# Substitutions in a nanobody against a FeoA-like domain

The target, ferrous iron transporter FeoA-like domain-containing protein: MQTLREAKCGQTVTVVKITGEGATKRRIMDMGITKGTQIYIRKVAPLGDPVEVTVRGYELSIRKADAEIILVE

The starting nanobody (both chains are numbered sequentially): EVQLVESGGGLVQPGGSLRLSCAASGRTSNLAIMAWYRQAPGKGRELVAGILFTGSKNYADSVKGRFTISRDNAKNTLYLQMNSLRPEDTAVYYCAAARKAYYIDEGDSEADYDYWGQGTLVTVSS

All structures and effects on binding described here are computed predictions, not measurements.

## Mutant 1: p.Thr54Gly

With p.Thr54Gly in CDR2, predicted affinity falls sharply. In the starting design, Thr54 hydrogen-bonds to the backbone of target Asp30 and rests against target Met31, both in a helix. Glycine has no side chain to do either job, which may be why the mutant cannot be placed reliably on the target. The starting design remains the running best.

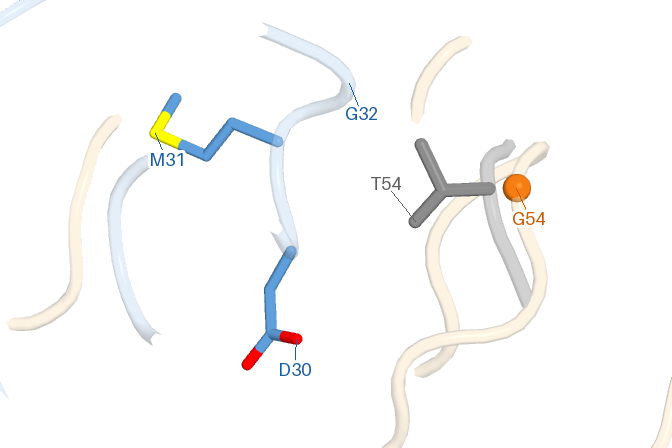
Close-up of p.Thr54Gly laid onto the earlier pose, with the old side chain in gray, the new residue in orange and target Asp30, Met31 and Gly32 in blue. Throughout, dashed lines are the polar contacts of just the one model drawn; the text goes by what most predictions agree on, which may be fewer bonds.

## Mutant 2: p.Tyr103Phe

The CDR3 substitution p.Tyr103Phe leaves predicted affinity about the same. Tyr103 lies against target Arg27 and Met31 and hydrogen-bonds to target Asp30. Phenylalanine, lacking the hydroxyl, gives up that bond and contacts target Ile28, Met31 and Asp66. The new packing may offset the loss, but the substitution is not kept.

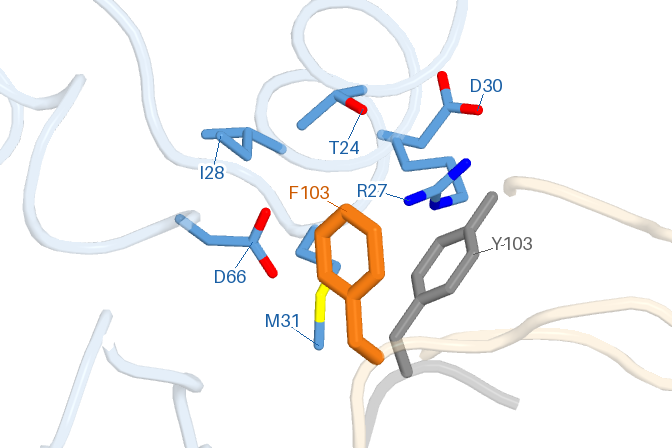
The site of p.Tyr103Phe, with target Arg27, Ile28, Asp30, Met31 and Asp66.

## Mutant 3: p.Ser56Tyr

The modelled interface deteriorates with p.Ser56Tyr in CDR2. The small serine sits against target Asp30 and forms a hydrogen bond with it, whereas the tyrosine mutant has no dependable binding geometry. A large ring may be hard to accommodate so close to the target helix.

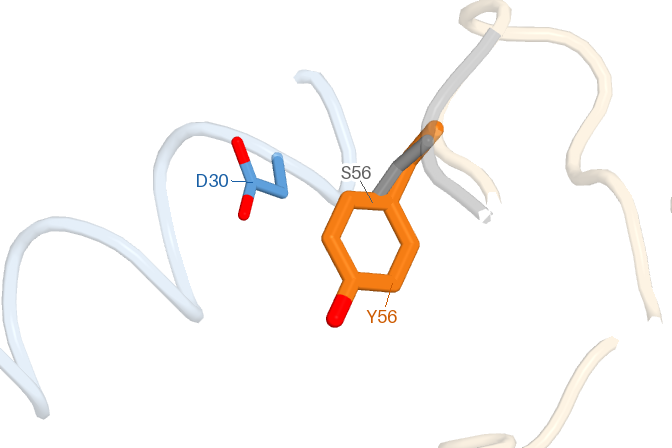
The substitution p.Ser56Tyr beside target Asp30.

## Mutant 4: p.Ala101Phe

Introducing p.Ala101Phe into CDR3 makes predicted affinity fall steeply. The backbone of Ala101 hydrogen-bonds to the backbone of target Glu59 and Ser61, pairing the loop with a target strand. Such pairing needs a close approach, which a phenyl ring could obstruct, although the mutant's placement is too uncertain to confirm this.

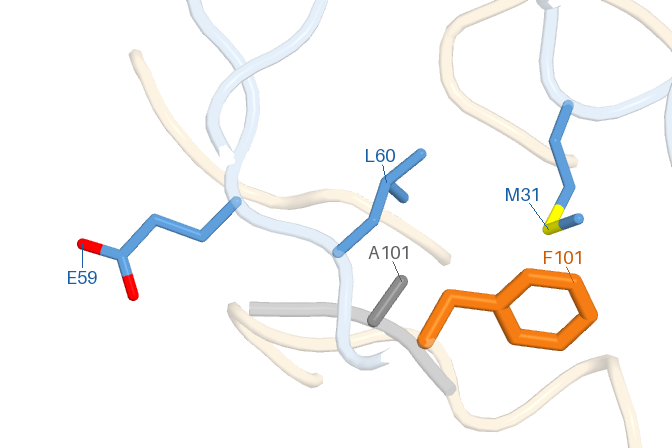
A view of p.Ala101Phe with target Met31, Glu59 and Leu60.

## Mutant 5: p.Leu31Gly and p.Ala32Val

When CDR1 receives both p.Leu31Gly and p.Ala32Val, the modelled interface deteriorates badly. Binder Ala32 originally sits against target Tyr58, which binder Leu31 only grazes. No convincing complex emerges for the mutant. Glycine may loosen the loop, or branched valine may crowd the tyrosine, and the two effects cannot be separated.

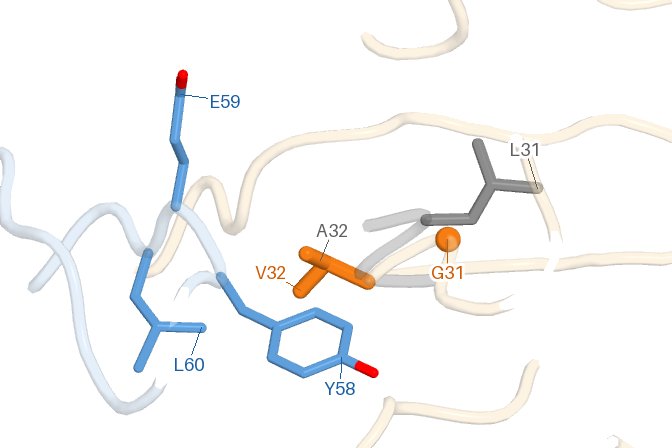
The pair p.Leu31Gly and p.Ala32Val laid onto the earlier pose, with target Tyr58, Glu59 and Leu60.

## Mutant 6: p.Thr54Arg

Predicted affinity falls far with p.Thr54Arg in CDR2. Arginine might seem a natural partner for target Asp30, but the original threonine bonds to that residue's backbone, and the mutant finds no well-defined position. Taken with the glycine result, this suggests that the site needs a compact hydrogen-bond donor that also fits against target Met31.

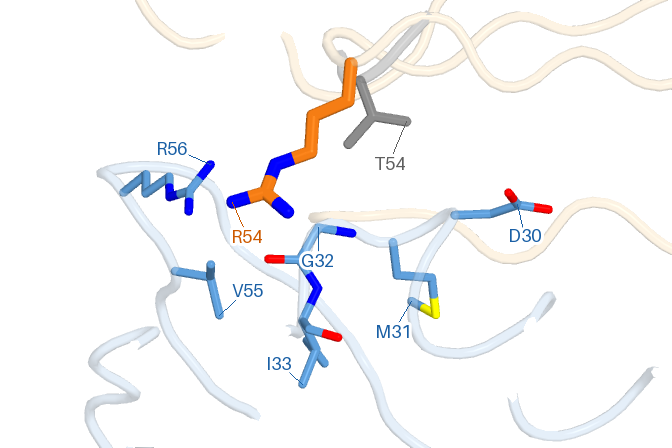
An overlay of p.Thr54Arg on the earlier pose, near target Asp30, Met31, Val55 and Arg56.

## Mutant 7: p.Ser56Ala

With p.Ser56Ala in CDR2, predicted affinity rises sharply. Alanine loses serine's hydrogen bond to target Asp30 but stays in contact with it. Elsewhere, binder Tyr103 gains packing against target Arg63 and a hydrogen bond to target Asp66.

A hydrogen bond must repay the cost of stripping water from its partners, so a small nonpolar group may serve better here, perhaps also letting CDR3 settle differently. This mutant becomes the running best.

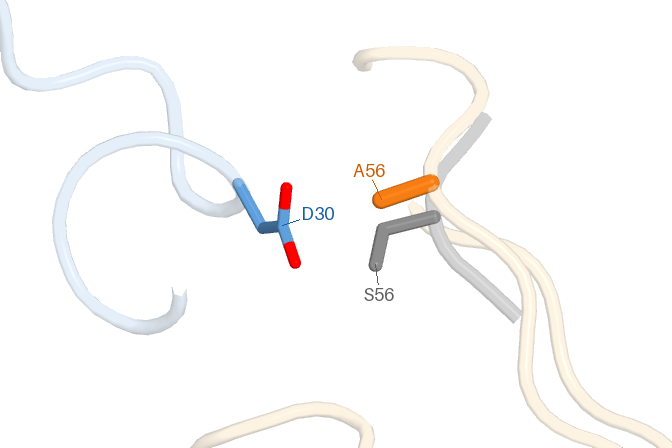
The substitution p.Ser56Ala beside target Asp30.

## Mutant 8: p.Asn30Asp

The CDR1 substitution p.Asn30Asp causes the modelled interface to deteriorate. Binder Asn30 brushes target Gly57 and Tyr58, while the negatively charged aspartate brushes only Tyr58. Farther away, binder Leu52 loses contact with target Met31, and binder Tyr103 trades its packing on target Arg63 and bond to Asp66 for contacts with target Asp30. The cost may lie in this wider shift.

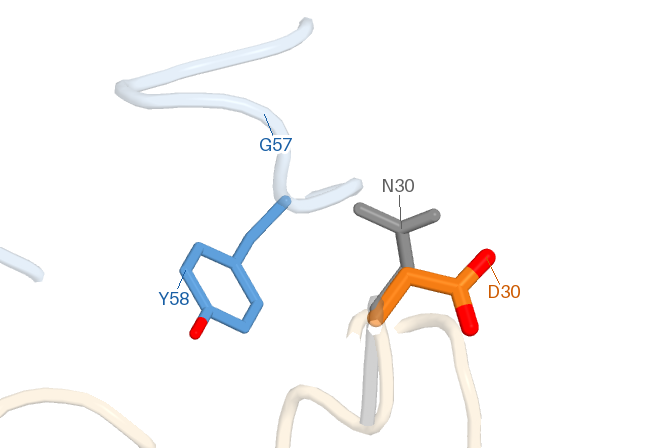
Close-up of p.Asn30Asp with target Gly57 and Tyr58.

## Mutant 9: p.Tyr103Phe

Repeated on the running best, which now carries Ala56, p.Tyr103Phe makes predicted affinity fall. Here Tyr103 hydrogen-bonds to target Asp66 and the backbone of target Arg63. Phenylalanine still touches target Arg27, Met31 and Asp66, but loses those bonds and the packing against Ile62 and Arg63. A previously neutral substitution now carries a cost, probably because the tyrosine has different partners to lose.

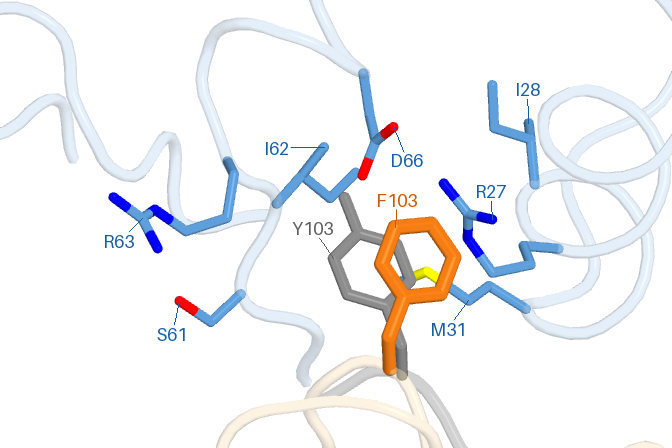
The site of p.Tyr103Phe, with target Arg27, Met31, Ile62, Arg63 and Asp66.

## Mutant 10: p.Leu52Asp and p.Phe53His

The modelled interface deteriorates severely when p.Leu52Asp and p.Phe53His are combined in CDR2. In the running best, Leu52 covers target Met31, and Phe53 nestles against target Arg56, Tyr58 and Leu60. The mutant has no trustworthy bound arrangement. A charge and a more polar ring probably suit this largely nonpolar surface poorly, though neither can be blamed alone.

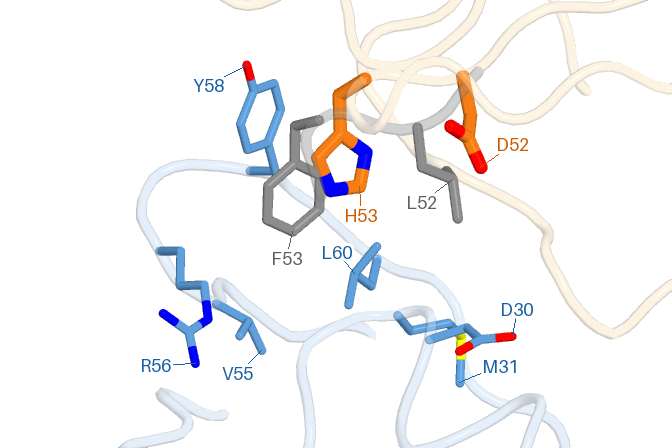
The pair p.Leu52Asp and p.Phe53His, with target Met31, Arg56, Tyr58 and Leu60.

## Mutant 11: p.Thr54Lys and p.Glu106Trp

Pairing p.Thr54Lys in CDR2 with p.Glu106Trp in CDR3 brings a large fall in predicted affinity. The substitutions remove both the threonine that bonds to the backbone of target Asp30 and the glutamate that forms a salt bridge with target Arg63. How the mutant would sit is unclear. The earlier results at position 54 suggest that lysine could be enough to explain the fall, leaving tryptophan's effect unknown.

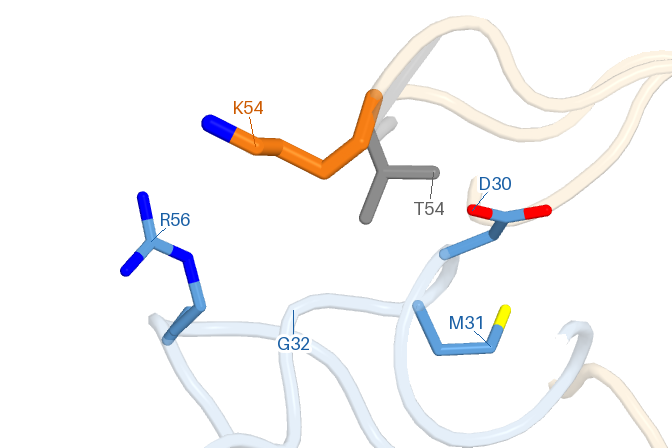
A view of p.Thr54Lys with target Asp30, Met31, Gly32 and Arg56.

## Mutant 12: p.Thr54Arg and p.Lys100Tyr

With p.Thr54Arg in CDR2 and p.Lys100Tyr in CDR3, predicted affinity falls steeply. Lys100 forms a salt bridge with target Glu52 and lies along target Glu59 and Ser61. Neutral tyrosine cannot replace that charge pairing, and the mutant yields no reliable complex. Since p.Thr54Arg is already very damaging alone, the result says little about position 100.

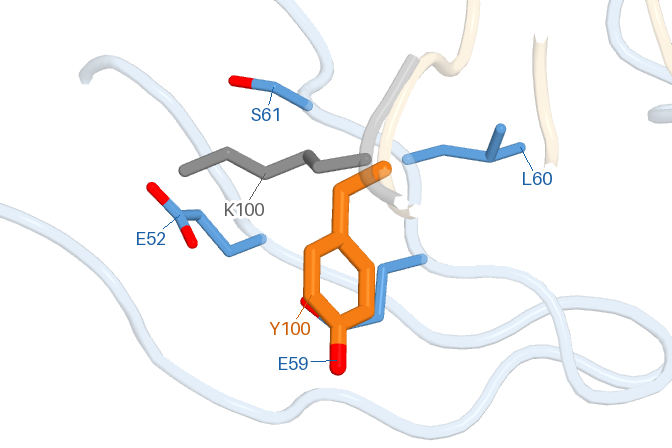
An overlay of p.Lys100Tyr on the earlier pose, with target Glu52, Glu59, Leu60 and Ser61.

## Mutant 13: p.Arg99Lys and p.Asp105Ser

Under the CDR3 pair p.Arg99Lys and p.Asp105Ser, the modelled interface deteriorates. Lysine at 99 skims target Glu59 just as arginine does, while serine at 105 loses aspartate's contact with target Arg27. Binder Tyr103 gains a hydrogen bond to that arginine but loses its bond to target Asp66 and its packing against Arg63.

In addition, binder Leu52 leaves target Met31, and binder Lys100 approaches the similarly charged target Arg42. These scattered changes may add up to the loss, and neither substitution is kept.

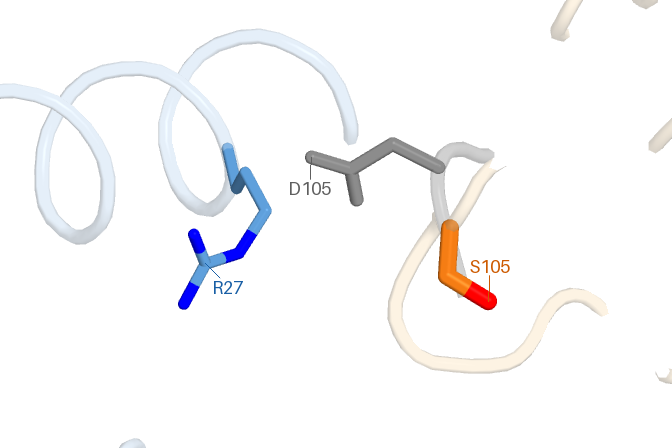
The substitution p.Asp105Ser beside target Arg27.

## Mutant 14: p.Asn30His

The modelled interface improves with p.Asn30His in CDR1. Where asparagine only just reaches target Gly57 and Tyr58, histidine packs against both. Its larger, flat ring plausibly spans a gap that neither asparagine nor aspartate fills. His30 joins Ala56 in the running best.

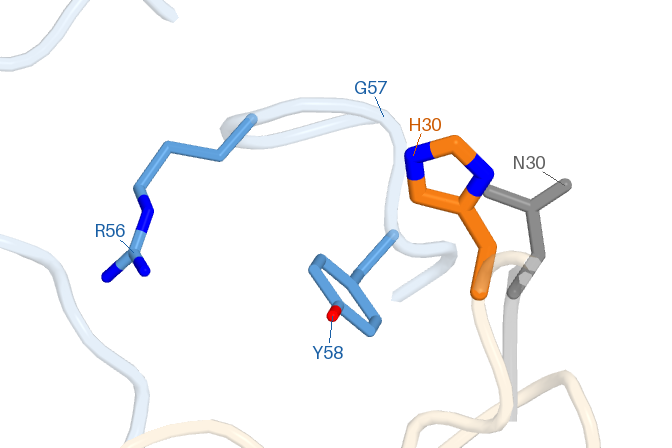
Close-up of p.Asn30His with target Arg56, Gly57 and Tyr58.

## Mutant 15: p.Asp105Tyr

Predicted affinity falls when CDR3 takes p.Asp105Tyr. Asp105 makes only glancing contact with target Arg27 in the running best, whereas tyrosine lies against it and hydrogen-bonds to target Asp30. However, binder Tyr103 loses contact with target Met31, and binder Glu106 loses its salt bridge to target Arg63. The local gains seem to be outweighed by the disturbance to neighboring residues.

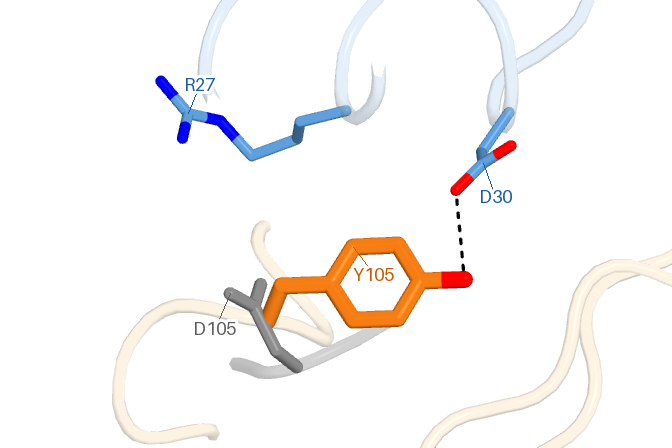
A view of p.Asp105Tyr with target Arg27 and Asp30.

## Mutant 16: p.Tyr103Leu and p.Ile104Gly

Together, p.Tyr103Leu and p.Ile104Gly in CDR3 make predicted affinity rise. Leu103 gives up tyrosine's hydrogen bond to target Asp66 but still packs against Arg27, Met31 and Asp66, and now also Ile28 and Ile62. Its backbone pairs with that of target Ser61 and Arg63. Ile104 had scarcely reached target Asp30, whereas Gly104 bonds through its backbone to target Asp66.

Binder Leu52 also gains contact with target Asp30, and binder Lys100 with target Leu60, although the lysine nears the positive target Arg42. Leucine may fit well between helix and strand while flexible glycine lets the backbone take over the polar contacts, but neither is tested alone. Both enter the running best.

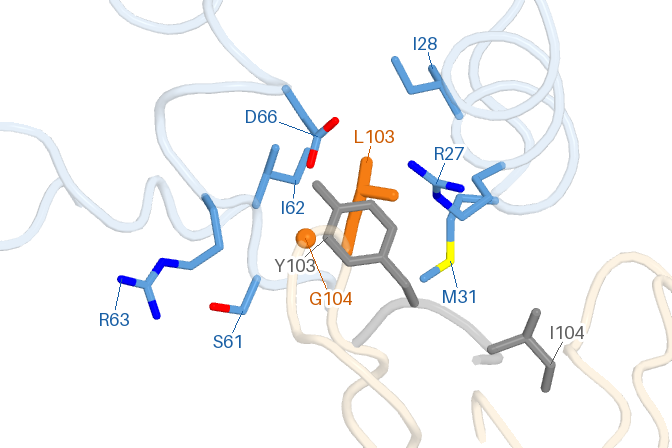
The pair p.Tyr103Leu and p.Ile104Gly, with target Arg27, Ile28, Met31, Ser61, Ile62, Arg63 and Asp66.

## Mutant 17: p.Leu52Ile and p.Tyr102Trp

Combining p.Leu52Ile in CDR2 with p.Tyr102Trp in CDR3 makes the modelled interface deteriorate. Isoleucine retains leucine's contacts with target Asp30 and Met31. Tryptophan keeps tyrosine's contact with target Ser61 and extends to Pro50 and Arg63, while binder Lys100 bonds to target Ser61 and moves away from Arg42.

Against this, binder Phe53 loses target Met31, and binder Asp105 loses the salt bridge to target Arg63 that it makes in the running best. The larger ring may compete for that arginine, though isoleucine could also contribute.

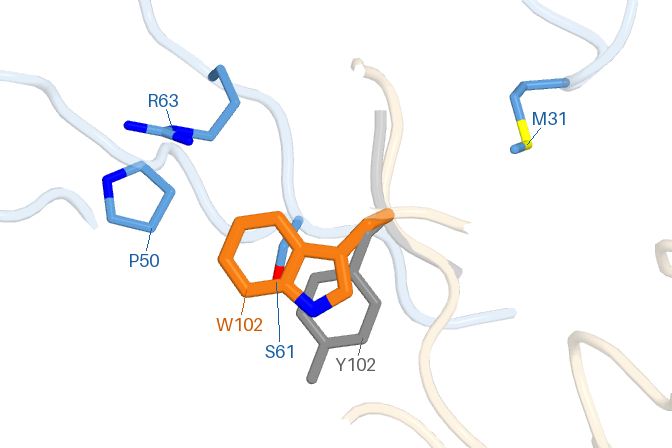
Close-up of p.Tyr102Trp with target Met31, Pro50, Ser61 and Arg63.

## Mutant 18: p.Ala101Ser

With p.Ala101Ser in CDR3, predicted affinity falls. Serine preserves the backbone bonds to target Glu59 and Ser61 but lacks alanine's contact with target Met31. Binder Phe53 also parts from target Leu60, and binder Thr54 from target Met31. Alongside the phenylalanine result, this suggests that position 101 needs to be both small and nonpolar.

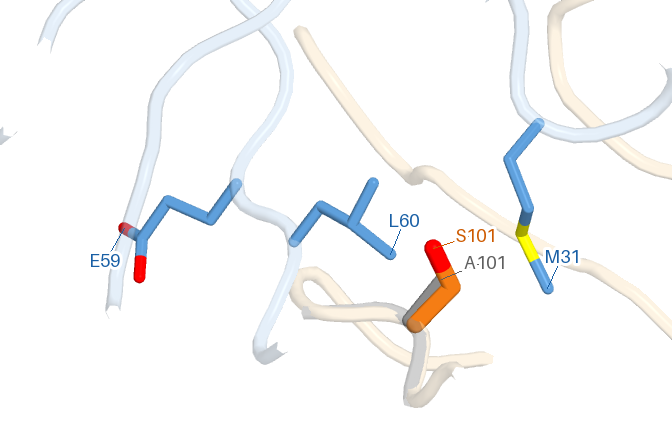
The site of p.Ala101Ser, with target Met31, Glu59 and Leu60.

## Mutant 19: p.Phe53Tyr

The modelled interface deteriorates with p.Phe53Tyr in CDR2. The ring stays against target Arg56, Tyr58 and Leu60, but packing on target Met31 gives way to a hydrogen bond with its backbone. The salt bridge from binder Asp105 to target Arg63 also disappears. The new bond probably does not repay these losses and the burial of a hydroxyl, and Phe53 stays.

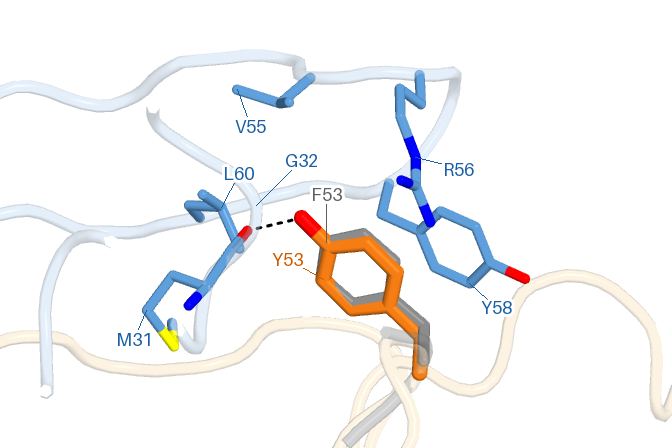
A view of p.Phe53Tyr with target Met31, Arg56, Tyr58 and Leu60.

## The final design

The best design overall is mutant 16, which carries p.Asn30His, p.Ser56Ala, p.Tyr103Leu and p.Ile104Gly. Its predicted affinity is far above that of the starting nanobody.

Its sequence: EVQLVESGGGLVQPGGSLRLSCAASGRTSHLAIMAWYRQAPGKGRELVAGILFTGAKNYADSVKGRFTISRDNAKNTLYLQMNSLRPEDTAVYYCAAARKAYLGDEGDSEADYDYWGQGTLVTVSS

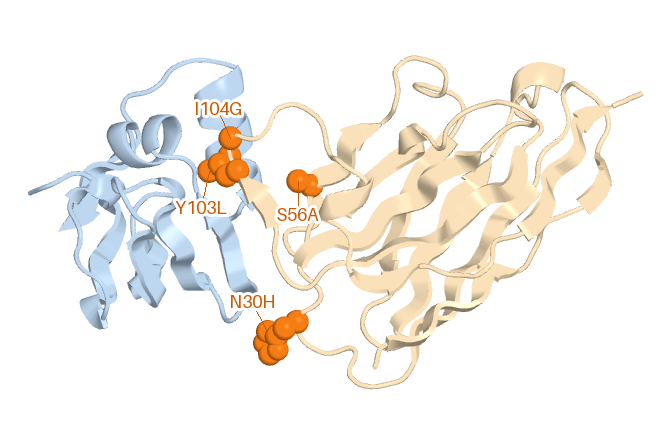
The whole final complex, with the target in pale blue, the binder in pale orange and the side chains that differ from the start as orange spheres.

## What this target wants from a binder

The predictions favor a binder that grips both the target helix around Asp30 and Met31 and the target strand from Tyr58 to Ile62. In CDR2, that means nonpolar Leu52 and Phe53 over target Met31, a threonine at 54 to bond to the helix backbone, and a small alanine at 56. In CDR1, histidine at 30 is the preferred partner for target Gly57 and Tyr58.

In CDR3, the predictions favor side chains that let the backbone make hydrogen bonds: alanine at 101, and leucine at 103 together with glycine at 104. Salt bridges from binder Lys100 to target Glu52 and from binder Asp105 to target Arg63 flank this segment, although their individual worth is not isolated.

The changes to avoid are glycine or long basic residues at 54, bulky rings at 56 or 101, and added polarity at 53 or 101. Larger aromatics at 102 or 105 also call for caution, since mutants carrying them gain local contacts but lose others nearby, and their predicted affinity falls.